The starting design is a 70-residue helical minibinder modelled against guanylate kinase from Oscillospiraceae.

Target sequence: MGSDSRGILYVLSGPSGSGKGTVIRHMLQQDADRFAFSVSATTRSPRPGEIDGKDYFFITRQDFENKIASGEMLEYVEYCGNYYGTPRAPVEETLRQGRDMLLEIEVTGGKNVKRLLPEAVLIFIAPPSIKELRERLTGRGTEDSATIERRLEVARSELGEYVNYDYLALNDTVEQCVGRIGAIMQAEKTATTRMRAFMERVIQHV

Starting binder: MTELDAFLREKFGDDSEEVYRRFMEAVRAGDDEAHKRFLVWVRERFPELGPFNRQMLERLMYSEYRALRQ

The two are predicted to dock like this:
Amino acid sequence: MGSDSRGILYVLSGPSGSGKGTVIRHMLQQDADRFAFSVSATTRSPRPGEIDGKDYFFITRQDFENKIASGEMLEYVEYCGNYYGTPRAPVEETLRQGRDMLLEIEVTGGKNVKRLLPEAVLIFIAPPSIKELRERLTGRGTEDSATIERRLEVARSELGEYVNYDYLALNDTVEQCVGRIGAIMQAEKTATTRMRAFMERVIQHV
Amino acid sequence: MTELDAFLREKFGDDSEEVYRRFMEAVRAGDDEAHKRFLVWVRERFPELGPFNRQMLERLMYSEYRALRQ
């Protein structure tokens, strides 16, 4: 094994219309066991058939807020009166075991993840143009033009978040975008800062 | 094609139009009870949809909700 070291957290995001979900699903289809995925925490009640620790970690609002205050929530959002987020401890444990992880987040969450885990690799998935962005934000044709323009304005604002990410992956086609992300991951695995233990063994054996 | 359209067609096939209608109804209503009713319906109607894909659907609801309301 070239690496007994800690796994890498890859954080993928991009604005609405970037195609990030499709890219992520395509990556997982190519190599389903390549990554561990993170179980999110939420403050909403379990629905019938949901299993704590598999669907979500179901915790109280107080517990969630305590985790925010103590830096134990890597990223989180609030919608419809409930929090959703990624607890730090399960991620740290998975990385410690040498497993890589993929985390998909809302684009505004990247700054906090990078602050809490500077070694995480943040990848911004971008649409190839504003024209393509508009097409990807157009729904099934039942939305009026005001709705589409509001989506564009939100997406335009979200594009500015790229400054908080380590790499940009252009999504011109899903296959090429996946290839670009793959190249980033290969390069990160060989960063000298990550290869110190390996090189110390090589140097000692000489 | 939008990420929502792609996801719905992939995961729900011939039912994607009905799922889309209910999805948008819930998102436009914008409250926890509307979201709960939709997601409970999805779980009951499509029990083969695993936890990862149910989480993805819920994230898509948030994204659409935010886009509609700012």

The binder's helix 4 lies across the target's strands, with E58 pairing with target R44 and Y62 resting on target V77, Y79 and E106. Helix 3 meets the target loop around R47, while helix 1 reaches target G19, K20, R25 and R140. However believable they seem, all the structures and binding effects here are computed, and none is measured. Each candidate is made from the best design so far, the incumbent, and compared with it. Mutations always name binder residues.

Problem: What happens when the starting design takes H35K and E64A?

Solution: Predicted affinity is much lower. In helix 3, H35 sits against target Y79 and C80; in helix 4, E64 forms a salt bridge with target R151. The candidate has no reliable pose, so losing the ring or the charge is only a possible cause.

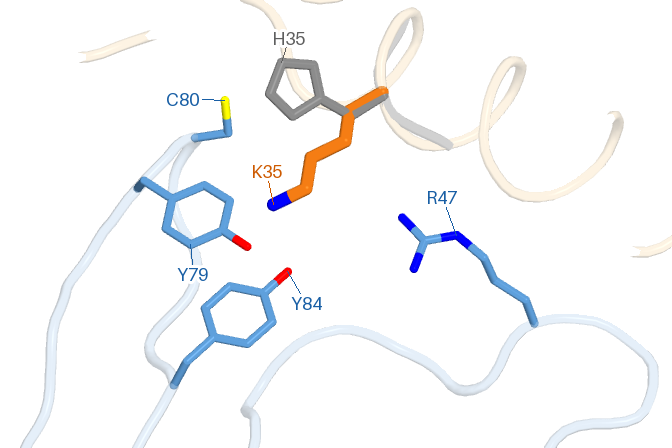
H35K overlaid on the earlier pose near target Y79 and C80, with the old side chain gray, the new one orange and target residues blue. Throughout, dashed lines are the polar contacts of just the one model drawn; a bond that most other predictions lack is treated as absent in the text.

Problem: How do T2H, V40Y and Q55T fare?

Solution: The set is computed to be strongly unfavorable, and its placement is uncertain. T2 touches target L137 and G139, and V40 touches target R47, so larger rings may crowd these spots. Threonine may also be too short to keep Q55's hydrogen bond to target S40.

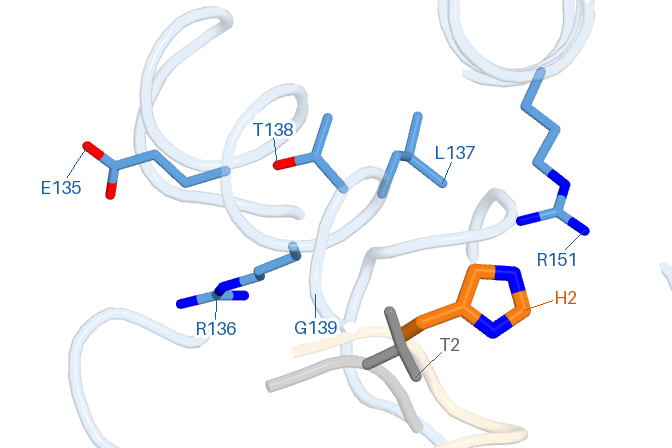
T2H beside target L137, T138 and G139.

Problem: What follows from D32F with E64D?

Solution: Predicted affinity is lower. Phenylalanine cannot reproduce the hydrogen bond from D32 to target N82, and aspartate shortens the acid that reaches target R151. Either could matter, but the new contacts cannot be modelled with confidence.

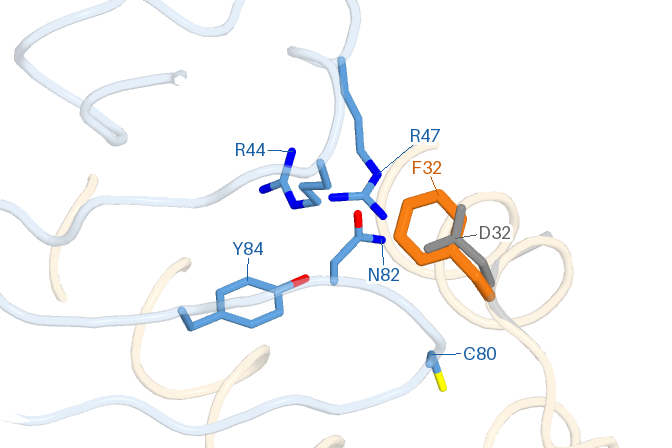
D32F superimposed on the earlier pose, near target R47 and N82.

Problem: What do E3D and D5E do in helix 1?

Solution: The pair is computed to be favorable and enters the incumbent. The shorter D3 still touches target G19 and hydrogen bonds to the target's K20 backbone, though no longer to that of G19. E5 lies against target G139 and R140 without D5's salt bridge to the latter. Backbone amides in a glycine-rich loop generally suit an acid, but these contacts do not clearly explain the gain.

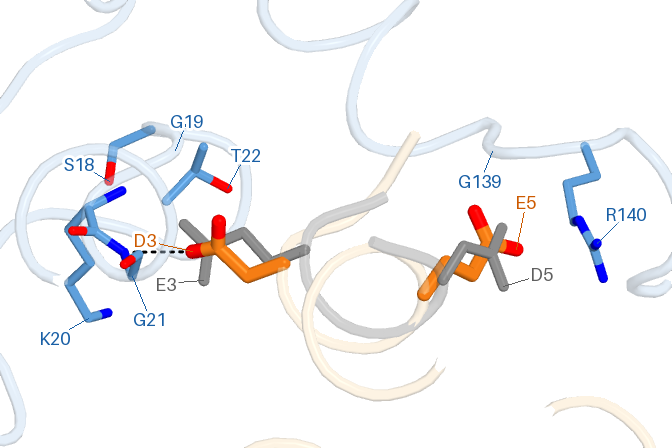
E3D and D5E with target G19, K20, G139 and R140.

Problem: How does helix 4 respond to R54I and Y62L?

Solution: Predicted affinity falls far below the incumbent's, and no dependable pose emerges. Isoleucine cannot keep R54's salt bridge to target D55, while leucine lacks the broad ring that Y62 sets against target V77, Y79 and E106. The effects cannot be separated.

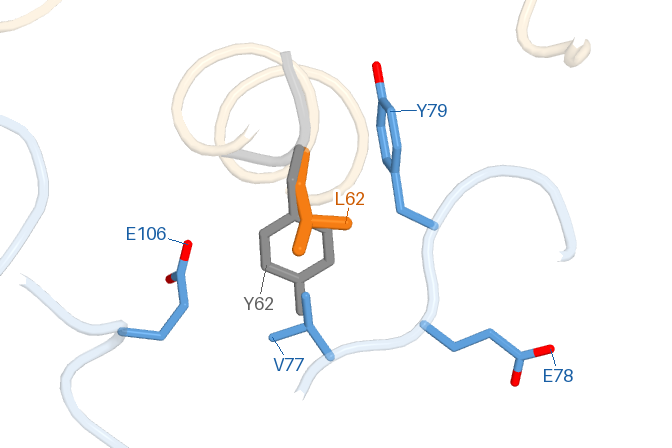
Y62L facing target V77, Y79 and E106.

Problem: What comes of R43K, Q55H and R59T?

Solution: They are computed to be highly unfavorable. In the incumbent, R43 bonds to the target backbone at P48 and G49 and pairs with target D55. Q55 and R59 both hydrogen bond to target S40, and R59 pairs with target E75. The candidate cannot be placed reliably, but this network plausibly depends on side-chain length and shape.

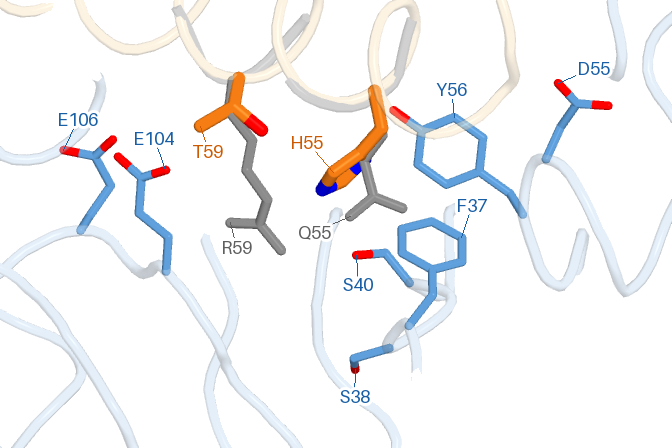
Q55H and R59T laid onto the earlier pose, near target F37, S40 and Y56.

Problem: What is the effect of E5Q, A6Y and Y65V?

Solution: Predicted affinity is far lower, with the binding arrangement unresolved. E5, beside target G139 and R140, loses its charge. A6 only grazes target T22 and R25, yet tyrosine may not fit there, and valine may fail to cover target Y79 and C80 as Y65 does.

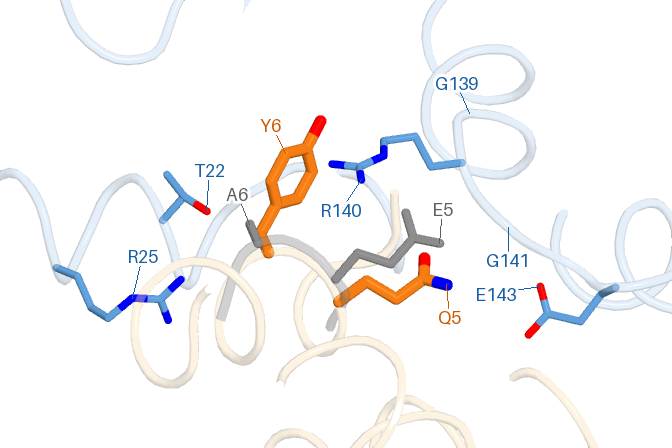
E5Q and A6Y near target T22, R25 and R140.

Problem: Suppose helix 4 takes Q55A, M61Q and Y62F. What then?

Solution: This combination is computed to be very unfavorable. Alanine removes the amide that Q55 offers target S40, along with bulk against target F37 and Y56. M61 and Y62 both lean on target Y79; one becomes more polar and the other loses its hydroxyl. No trustworthy pose shows how they settle.

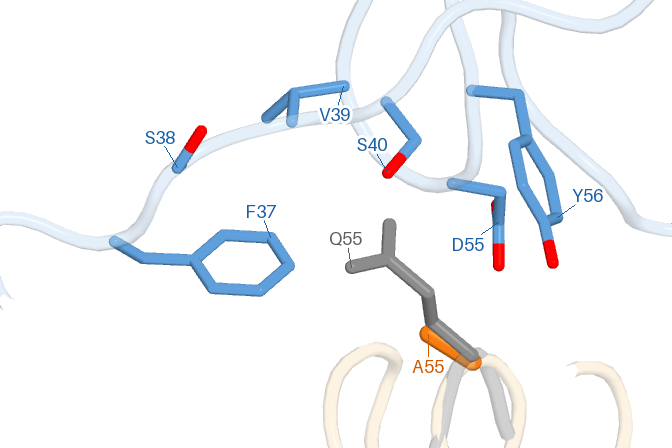
Q55A overlaid on the earlier pose, with target F37, S40 and Y56.

Problem: How does a candidate with E5N, D32E and E58S compare?

Solution: Its predicted affinity is much lower, and its position is uncertain. Serine is too short and lacks the charge to match E58, which pairs with target R44 and hydrogen bonds to target Y56 and Y84. That is a plausible cause, although neutralizing E5 near target R140 or lengthening D32 near target R47 and N82 may contribute.

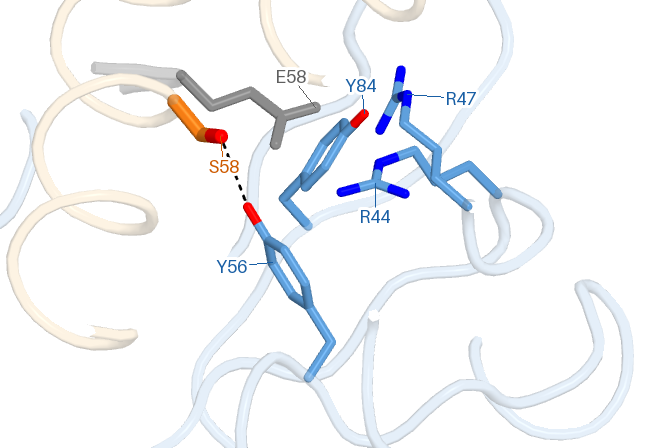
E58S among target R44, R47, Y56 and Y84.

Problem: What results from G30M, H35I and R43I?

Solution: The result is computed to be strongly unfavorable. M30, in a loop, finds no lasting partner, and I35 touches target Y79 as histidine does. I43 rests against target E50, giving up arginine's backbone hydrogen bonds and its salt bridge to target D55. Those polar losses may account for much of the drop.

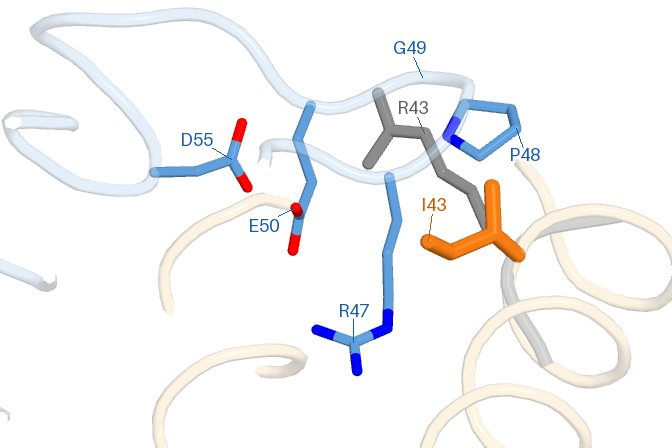
R43I beside target P48, G49, E50 and D55.

Problem: What about D31T, H35N and E48G?

Solution: Predicted affinity is much higher, and this candidate becomes the incumbent. N35 hydrogen bonds to target Y79, where H35 only makes packing contact, and binder E58 gains a salt bridge to target R47. In the binder's loops, position 31 still just brushes target C80 and position 48 still has no stable contact. The new polar links may explain the gain, but no mutation is tested alone.

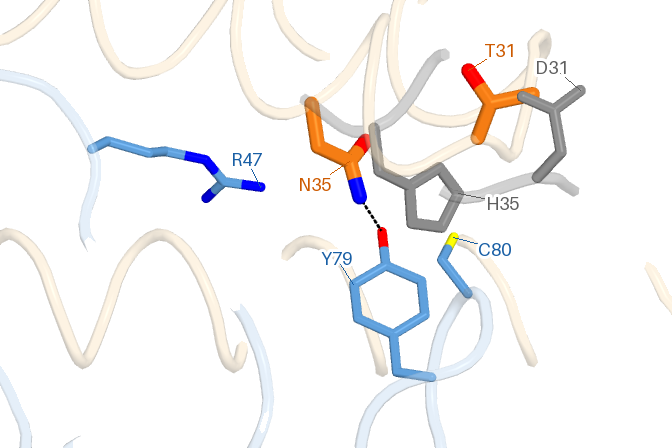
H35N and D31T with target R47, Y79 and C80.

Problem: How do R54K and E58R affect helix 4?

Solution: They are computed to be unfavorable by a wide margin, leaving no convincing pose. Lysine retains the charge that R54 presents to target D55. E58R, however, puts a positive charge where an acid pairs with target R44 and R47, so repulsion is a reasonable inference.

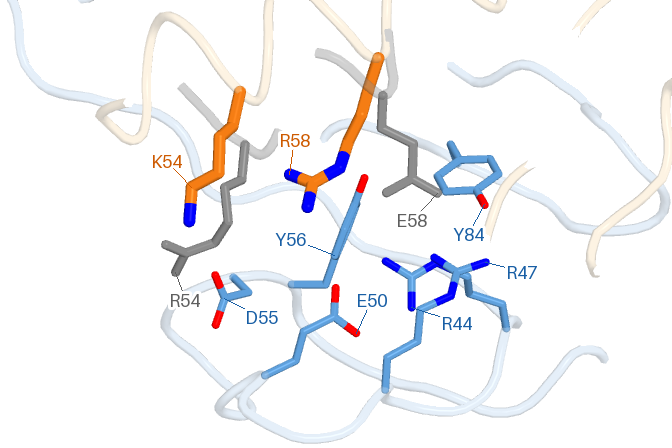
E58R and R54K near target R44, R47 and D55.

Problem: Where do D3E, V40E and Y62R lead?

Solution: They lead to lower predicted affinity. E3 bonds to the target backbone from G19 to G21 but lacks the bonds to target T22 that D3 makes in this incumbent. E40 touches target P48, as valine does. R62 keeps target Y79 but trades target V77 and E106 for Y84, while binder E58 loses its hold on that same tyrosine. The arginine may be disturbing its neighbor.

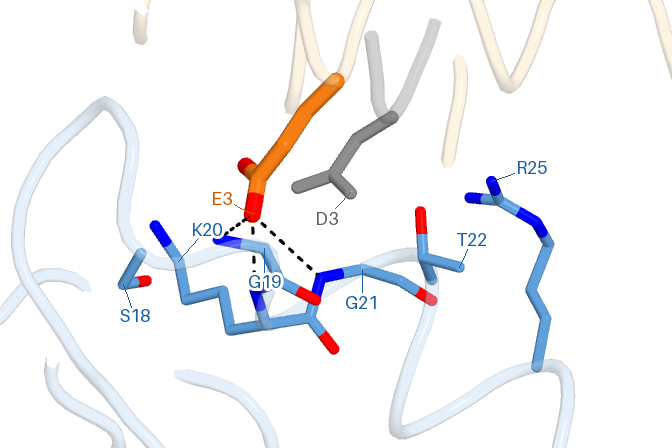
D3E along target G19, K20, G21 and T22.

Problem: What do G30E, D32A and A67I bring?

Solution: Together they are computed to be very unfavorable. E30 and A32 only skim target C80, and D32's salt bridge to target R47 disappears, as does binder V40's contact with target P48. I67 makes fuller contact with target R151, and packing grows elsewhere too, apparently without making up for the losses.

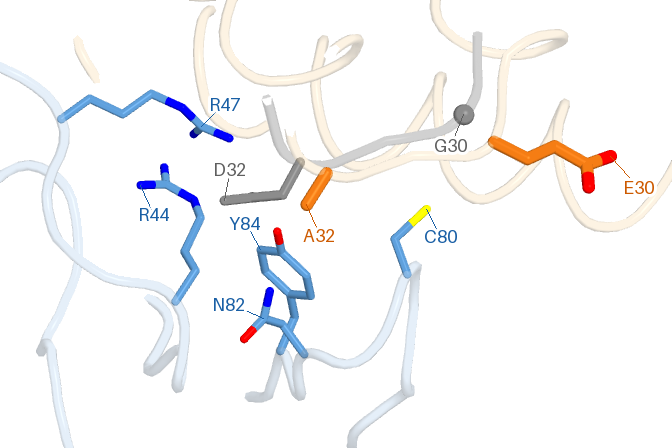
D32A and G30E near target R47, C80 and N82.

Problem: What changes with K36E, R43Y and E64D?

Solution: Predicted affinity is far lower. E36 adds a salt bridge to target R47, and D64 forms one with target R151, whereas the incumbent's E64 has no steady partner. But Y43 lies on target R47 instead of engaging target G49 and D55. Binder D32 and R54 also lose their salt bridges, suggesting that the new pairs come at the expense of a better network.

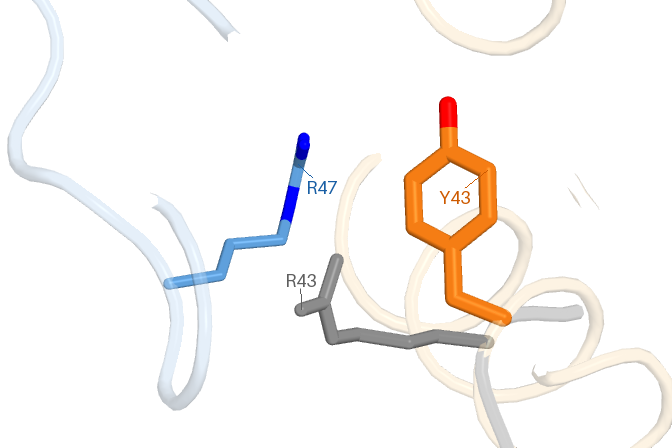
R43Y beside target R47, with the old binder laid onto the new pose.

The best design overall carries E3D, D5E, D31T, H35N and E48G. Its modelled interface is confident, and its predicted affinity is much higher than the starting design's.

Final binder: MTDLEAFLREKFGDDSEEVYRRFMEAVRAGTDEANKRFLVWVRERFPGLGPFNRQMLERLMYSEYRALRQ

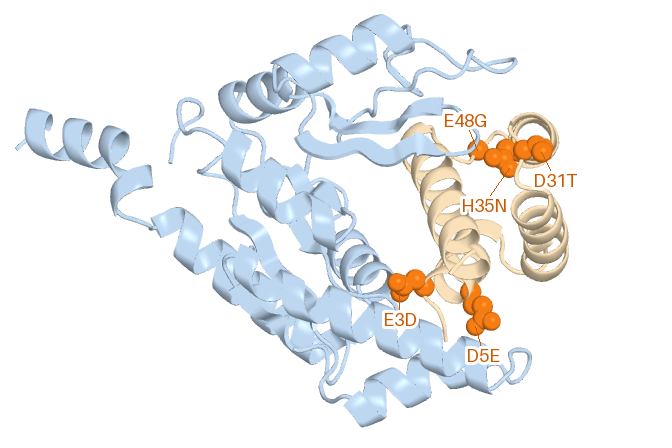
The whole final complex, with the target pale blue, the binder pale orange and side chains that differ from the start as orange spheres.

The predictions favor a binder whose helix 4 combines polar links with broad packing. They favor an acid at 58 for target R44, R47, Y56 and Y84, glutamine at 55 for target S40, and arginines at 54 and 59 for target D55 and E75, respectively. Binder M61, Y62 and Y65 supply large side chains around target Y79. Binder F52, on target L28 and F37, and binder R66, paired with target E106, also belong to the interface but are never varied.

In helix 3, the predictions favor aspartate at 32 for target R47, a small hydrogen-bonding amide at 35 for target Y79, and arginine at 43 for target G49 and D55. In helix 1, they favor a short acid at 3 against target G19 to T22. Since the mutations come in groups, each preference is an inference. The predictions argue against reversing the charge at binder position 58, trimming the polar side chains at 55 and 58, or replacing R43, and they suggest that extra contacts elsewhere do not repay breaking this network.